# Reviewing a nanobody design against type IV pilin PilA

The starting design is a 112-residue nanobody (VHH) that uses both its framework and its CDR loops to lie across the strands and nearby loops of PilA, a type IV pilin from Enterobacteriaceae. Every structure here is predicted, and every binding outcome is inferred from those predictions rather than measured.

Target: MGIIAILSAIGIPAYENYLRKAALTDLLQTFVPYRTAIELCALDHGGLTPCDGGSNGIPSPTTTRYLSAMSVAKGVVTLTGQESLNGLGVTLTPTWDNAEGVTGWQRVCTITGNSALQQACEDVFRVK

Starting design: EVQLVESGGGLVQAGGSLRLSCVASGITISDHVMAWYRQPPGNERDWVATIIDDSTTYADSVKGRFTVSRDNAKNTLYLQMNSLEPEDTATYYCWDGGVLIWGQGTLVTVSS

Predicted structure:
């Protein structure tokens, strides 16, 4: 019946977008302890070069329901999504200032052929 | 066209050794963060080791037994696994953190 089909077509995209943003928020919360640890590592060492995952107070890489792989390399955090975030990559790069330390973070969201997920990632990961 | 292919898995007795290889094609891995993950049967994928330039880090469960290394001339990542235990039984996956791709995995079975 056309009424049921119309309601399904409207409701399913909105629900999928909600689920994407919820999963991205969970991914962002996973990132937060690494952000804090990296900022402290960089202050402690006067730079980002030694600030790798599993060293200098930075937690080891982890996996979660929505995170299949990650790394911290010289302060740069890389996250690979899974489940509803399948195919998503997020790269978070600290901005280093010799006088001020880490002053901000730049985000790059990478996915092929899914502009809705790209936009949702950019919306959720608004780091400064 | 860009891919990572793991090899070197198999059946080995406890206390034995294996070396896994991950050959990259379509990309150059020399500047990339590379890592090994493993998925034990019926369990979640777990981090094993990461290499960044010449720096390596390891999960506590494998420290002192496993060594990750890279041969940039062969565009290949290695995992040397010594003193293998039945708990090391898993499918081992290579991950490239520069382009965010996975290999297909190679099965390691450690018998008691």
């Amino acid at each position: 019946m056309g009424i049921i089909a119309i309601l399904s077509a409207i409701g399913i995209p909105a629900y999928e977008n909600y689920l994407r943003k919820a999963a991205l928020t969970d991914l962002l919360q996973t990132f937060v302890p690494y952000r804090t640890a990296i900022e402290l590592c960089a202050l402690d060492h006067g730079g980002l070069t030694p600030c790798d995952g599993g060293s200098n107070g930075i937690p080891s890489p982890t996996t979660t329901r929505y995170l299949s792989a990650m790394s911290v390399a010289k302060g740069v955090v890389t996250l690979t999504g899974q489940e509803s975030l399948n195919g998503l990559g997020v790269t978070l790069t600290p901005t280093w200032d010799n006088a001020e330390g880490v002053t901000g973070w730049q985000r790059v969201c990478t996915i092929t052929g899914n502009s809705a997920l790209q936009q949702a990632c950019e919306d959720v990961f608004r780091v400064k | 066209e860009v891919q990572l292919v793991e090899s070197g898995g198999g059946l080995v007795q406890a206390g034995g050794s294996l070396r896994l290889s991950c050959v990259a094609s379509g990309i150059t891995i020399s500047d990339h963060v590379m890592a090994w993950y493993r998925q034990p049967p019926g369990n979640e994928r777990d981090w094993v080791a990461t290499i960044i330039d010449d720096s390596t880090t390891y999960a506590d469960s494998v420290k002192g037994r496993f060594t990750v290394s890279r041969d940039n001339a062969k565009n290949t990542l290695y995992l040397q696994m010594n003193s293998l235990e039945p708990e090391d039984t898993a499918t081992y996956y290579c991950w490239d953190g520069g382009v965010l791709i996975w290999g297909q995995g190679t099965l390691v079975t450690v018998s008691s």

Numbering is sequential along each chain, with no antibody scheme applied. From the binder's framework, Y37 lies against target T63 and A69 and hydrogen-bonds to the M70 backbone. Binder R45 makes a backbone hydrogen bond with target T63, binder W47 covers target S60 and P61, and binder W102 covers target S68 and A69.

In CDR1, V33 rests on target S71. In CDR2, I52 meets target D52 and A73, while D53 forms a salt bridge with target K74. In CDR3, W95 spans target A69, M70 and S71 and hydrogen-bonds to T80, and L100 touches target T78 and G89.

All substitutions are in the binder. Each mutant is built on and compared with the working design, initially this starting sequence.

## I52V and D53N

Together, I52V and D53N are predicted to diminish binding sharply. Valine shortens the side chain facing target D52 and A73, and asparagine removes the charge that paired with target K74. The mutant has no reliable pose, and either substitution could be responsible.

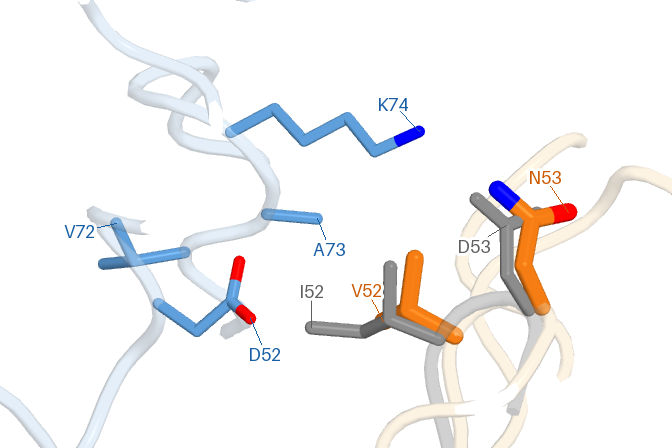
I52V and D53N beside target D52, A73 and K74, with old side chains gray, new ones orange and target residues blue. Dashes in these pictures mark polar contacts in a single prediction; the text goes by what most predictions agree on, which may be fewer bonds.

## T50L

T50L is predicted to diminish binding greatly. This CDR2 threonine only grazes target P61, and with leucine the complex cannot be modelled with confidence. The position may lack room for a larger side chain, or it may need the hydroxyl.

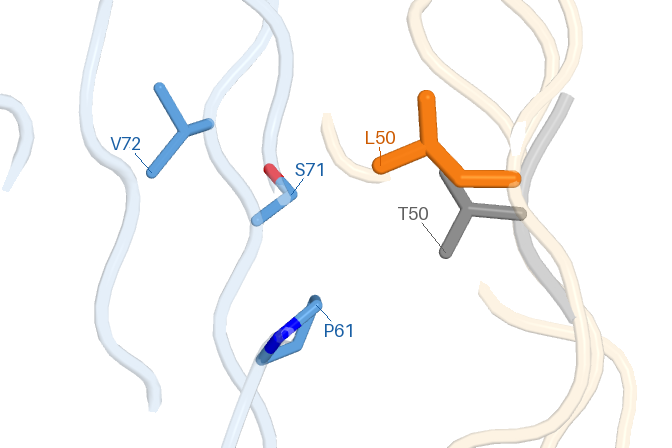
T50L near target P61, S71 and V72.

## V33T and L100K

The pairing of V33T with L100K is also predicted to diminish binding steeply. It adds a hydroxyl by target S71 and replaces the leucine against target T78 and G89 with a long, charged side chain. No dependable pose emerges to separate their effects.

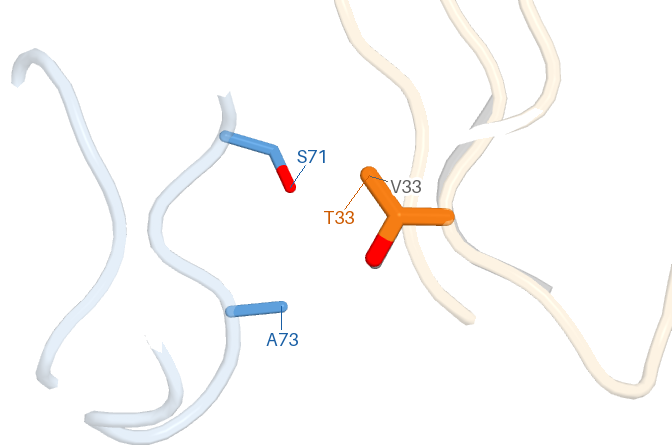
V33T near target S71 and A73, with the mutant overlaid on the earlier design's pose.

## V33I and L100I

With V33I and L100I, binding is predicted to diminish greatly. Both positions stay hydrophobic, but one gains bulk by target S71 and the other shifts its branch point by target T78 and G89. The pose becomes uncertain, suggesting that shape matters at one or both.

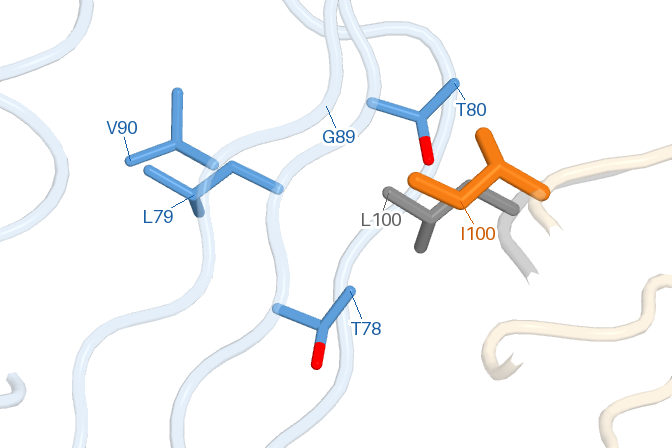
L100I beside target T78, L79, T80 and G89.

## I52V and D53G

Combining I52V with D53G is predicted to diminish binding. Valine keeps target A73 but loses target D52, and glycine gives up the salt bridge to target K74. Both losses plausibly contribute. The contacts do not explain why glycine fares less badly than asparagine did alongside the same valine.

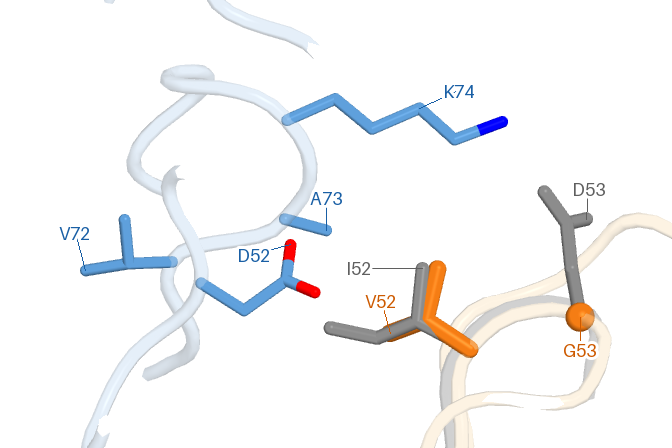
I52V and D53G near target D52, A73 and K74.

## V33T

On its own, V33T is predicted to boost binding, and it enters the working design. Where valine pressed against target S71, threonine only brushes S71 and A73. A similarly sized but more polar residue may suit the neighbouring serine, though no new hydrogen bond accounts for the gain. The result points to L100K as the likely liability in the earlier pair.

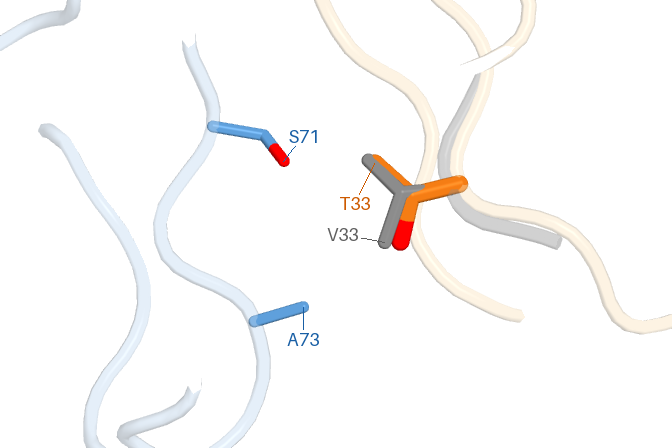
V33T beside target S71 and A73.

## W95L and L100H

W95L with L100H is predicted to diminish binding severely, leaving no trustworthy pose. In the working design, W95 covers target A69, M70, S71, T78 and T80 and hydrogen-bonds to T80. Leucine has neither that broad ring nor its hydrogen-bond donor. The histidine simultaneously changes what faces target T78 and G89, so the cause is not isolated.

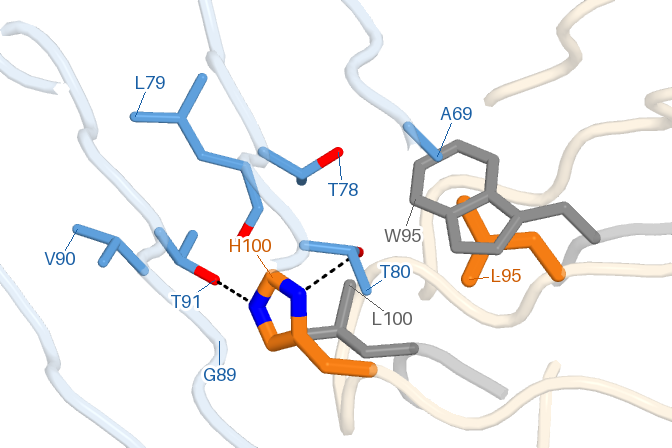
W95L and L100H near target A69, T78, T80 and G89.

## T57Q

A large drop in predicted binding follows T57Q. The CDR2 threonine lightly touches target G53, whereas glutamine hydrogen-bonds to the G53 backbone and to target S55, and leans on target G54. Meanwhile, binder W95 loses target T78. The longer side chain may win its local contacts at the expense of the fit elsewhere.

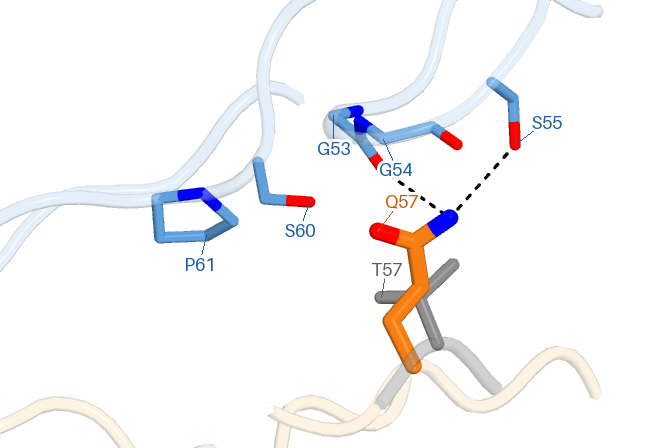
T57Q beside target G53, G54 and S55.

## G98D and L100H

G98D and L100H together are predicted to boost binding, and both are carried forward. Histidine gives up leucine's contact with target T78 and keeps G89. It also settles against target T80 and hydrogen-bonds to both T80 and the L79 backbone, a polar site that leucine's side chain could not satisfy.

CDR3 position 98 makes no lasting target contact as glycine or aspartate. Histidine is therefore the more visible explanation, although aspartate could help by shaping the loop. W95L now looks the likelier problem in the earlier histidine mutant.

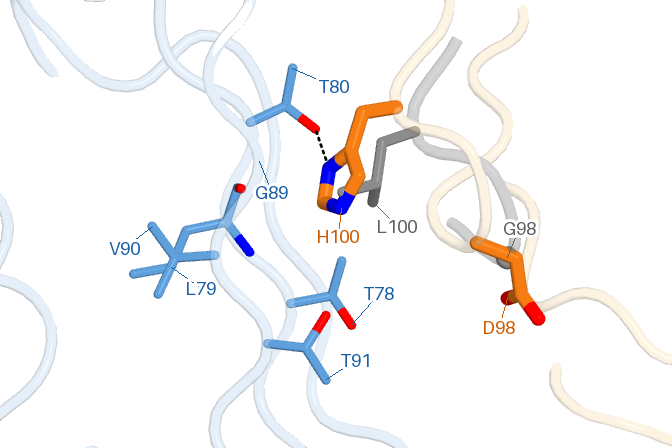
G98D and L100H, shown with target L79, T80 and G89.

## T28S

T28S leaves predicted binding essentially unchanged and is not kept. Neither residue at this CDR1 position holds a contact with PilA, so losing a methyl group probably matters little.

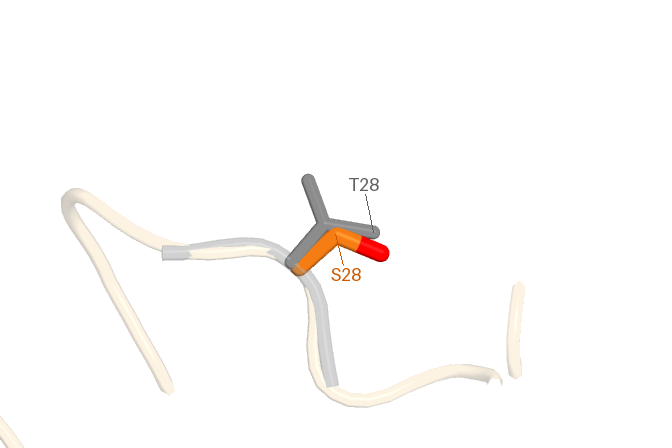
T28S, with no target residue close enough to draw.

## G97H

G97H is predicted to diminish binding drastically. The CDR3 glycine just skims target T78, and histidine leaves the placement of the binder unresolved. Its ring may crowd the strand or distort the loop.

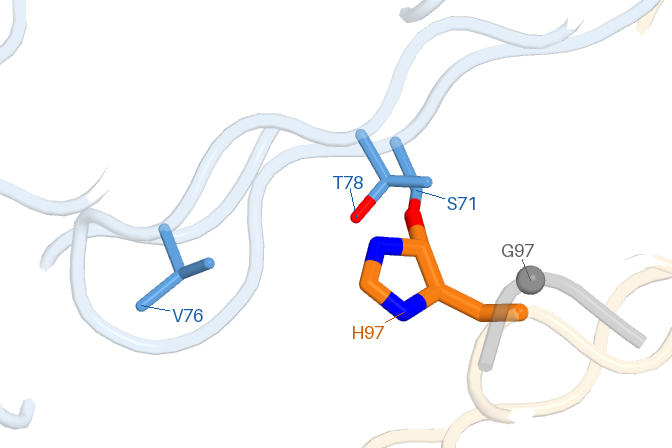
G97H near target S71, V76 and T78.

## W95E

Binding is predicted to diminish sharply with W95E, which yields no credible pose. Glutamate replaces the ring spanning target A69, M70, S71, T78 and T80 with a charge that has no positive partner among them. This single substitution supports a central role for the tryptophan.

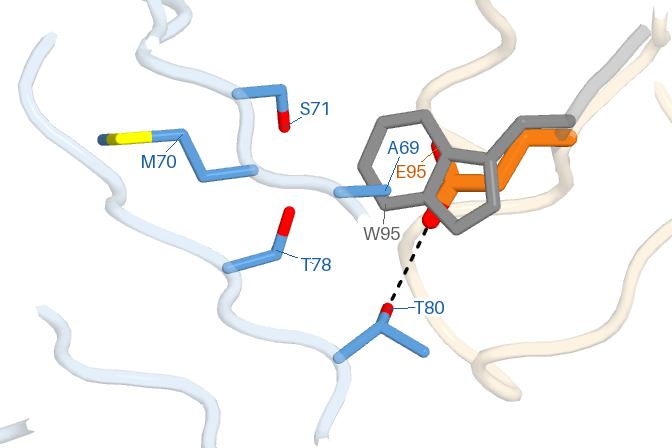
W95E beside target A69, M70, S71, T78 and T80.

## G97L

G97L, too, is predicted to diminish binding greatly. Replacing the glycine at the edge of target T78 again leaves the pose uncertain. Leucine and histidine differ chemically, so their bulk and shape are a plausible shared problem.

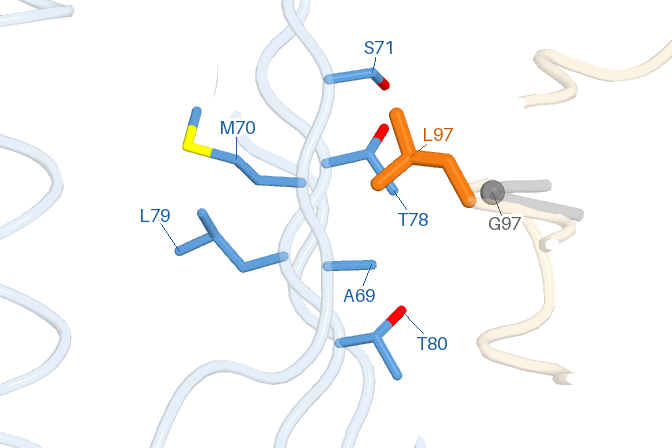
G97L near target S71, T78 and T80, with the mutant overlaid on the earlier design's pose.

## I52H and G97S

The combination of I52H and G97S is predicted to boost binding, and both join the working design. Histidine retains isoleucine's contacts with target D52 and A73, adds a hydrogen bond to D52 and reaches target K74. A polar ring seems well matched to this charged patch. Serine turns glycine's glancing contact with target T78 into a fuller one with little added bulk. Neither substitution is tested alone, so the credit cannot be divided.

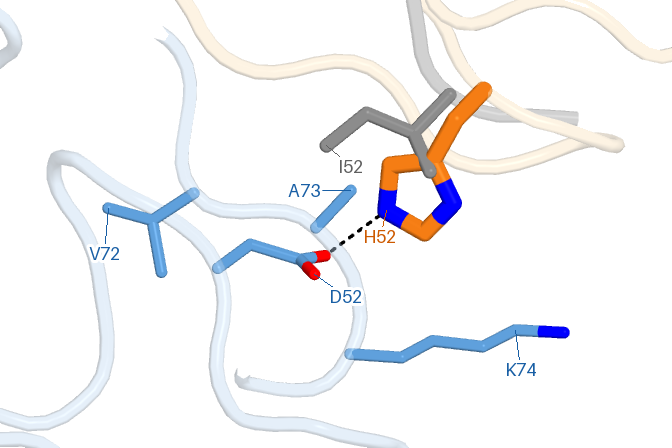
I52H beside target D52, A73 and K74.

## D31S

Predicted binding holds about steady with D31S, which is not adopted. This CDR1 position has no persistent contact with PilA before or after, so its charge appears dispensable.

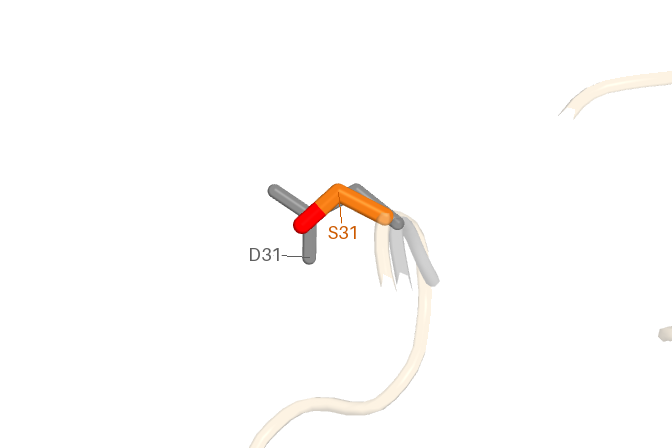
D31S, with no target residue within drawing range.

## T57R and S97Q

T57R and S97Q are jointly predicted to diminish binding greatly. By now, binder T57 hydrogen-bonds to the backbone of target G53. Arginine trades that bond for a salt bridge with target D52 and contact with target S55. Glutamine keeps target T78 and adds a hydrogen bond to target S71.

These attractive contacts do not explain the drop. Both positions have already fared poorly with larger residues, so either substitution could be straining the fit.

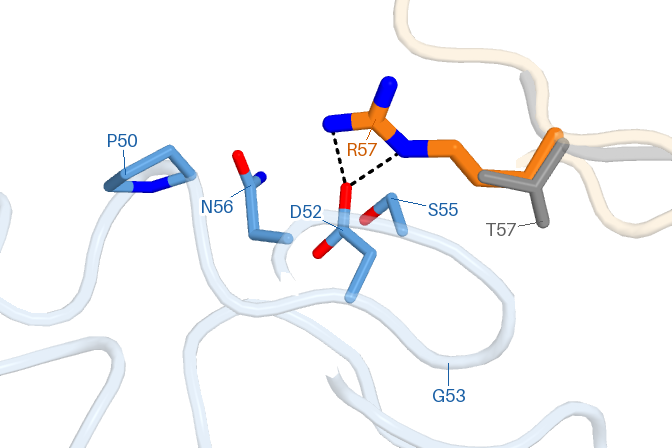
T57R beside target D52, G53 and S55.

## W95M and S97I

W95M with S97I is predicted to diminish binding. Methionine keeps target A69 and T80 but loses M70, S71, T78 and the T80 hydrogen bond. Isoleucine touches target S71 as well as T78, apparently without making up the difference. Elsewhere, binder Y37 loses target T63, and binder W102 loses a hydrogen bond to target S68, suggesting that the disturbance reaches the framework.

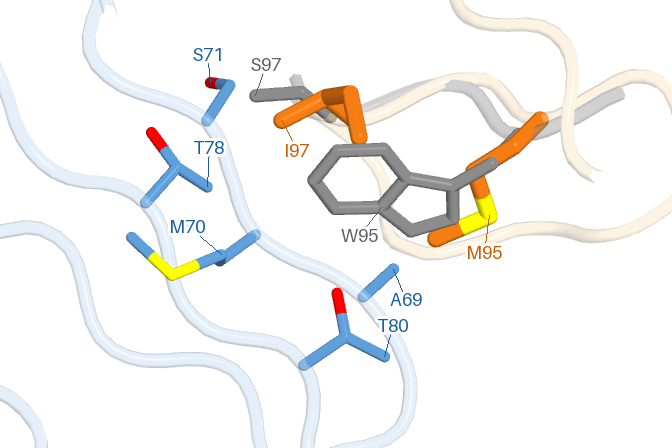
W95M and S97I beside target A69, M70, S71, T78 and T80.

## What the predictions favor against PilA

The best design overall carries V33T, I52H, G97S, G98D and L100H. It is predicted to boost binding greatly over the start, and its interface is modelled with confidence.

Final design: EVQLVESGGGLVQAGGSLRLSCVASGITISDHTMAWYRQPPGNERDWVATIHDDSTTYADSVKGRFTVSRDNAKNTLYLQMNSLEPEDTATYYCWDSDVHIWGQGTLVTVSS

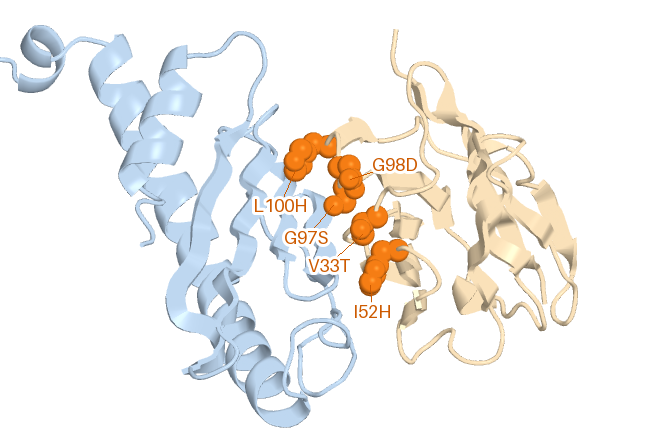
The whole final complex, with PilA pale blue, the binder pale orange and side chains that differ from the start as orange spheres.

The predictions favor a broad aromatic anchor with polar partners around it. Binder W95 covers the target strands and hydrogen-bonds to T80, and every mutant replacing it fares worse. Framework Y37, R45, W47 and W102 support the interface, though none is varied.

The better designs place histidine at binder 100, bonding to target L79 and T80, and at binder 52, bonding to target D52. Binder D53 supplies the negative charge for target K74. Binder S55 also hydrogen-bonds to target D52, and binder T57 to the target G53 backbone. Small hydroxyl side chains are favored at binder 33, 50, 57 and 97, while the contribution of binder D98 remains unresolved. Serine at binder 28 or 31 makes little difference.

The predictions argue against shrinking W95, enlarging binder 50, 57 or 97 beyond those small residues and, less directly, neutralizing D53 or placing lysine at binder 100. On this surface, an added hydrogen bond or salt bridge does not by itself make a better design.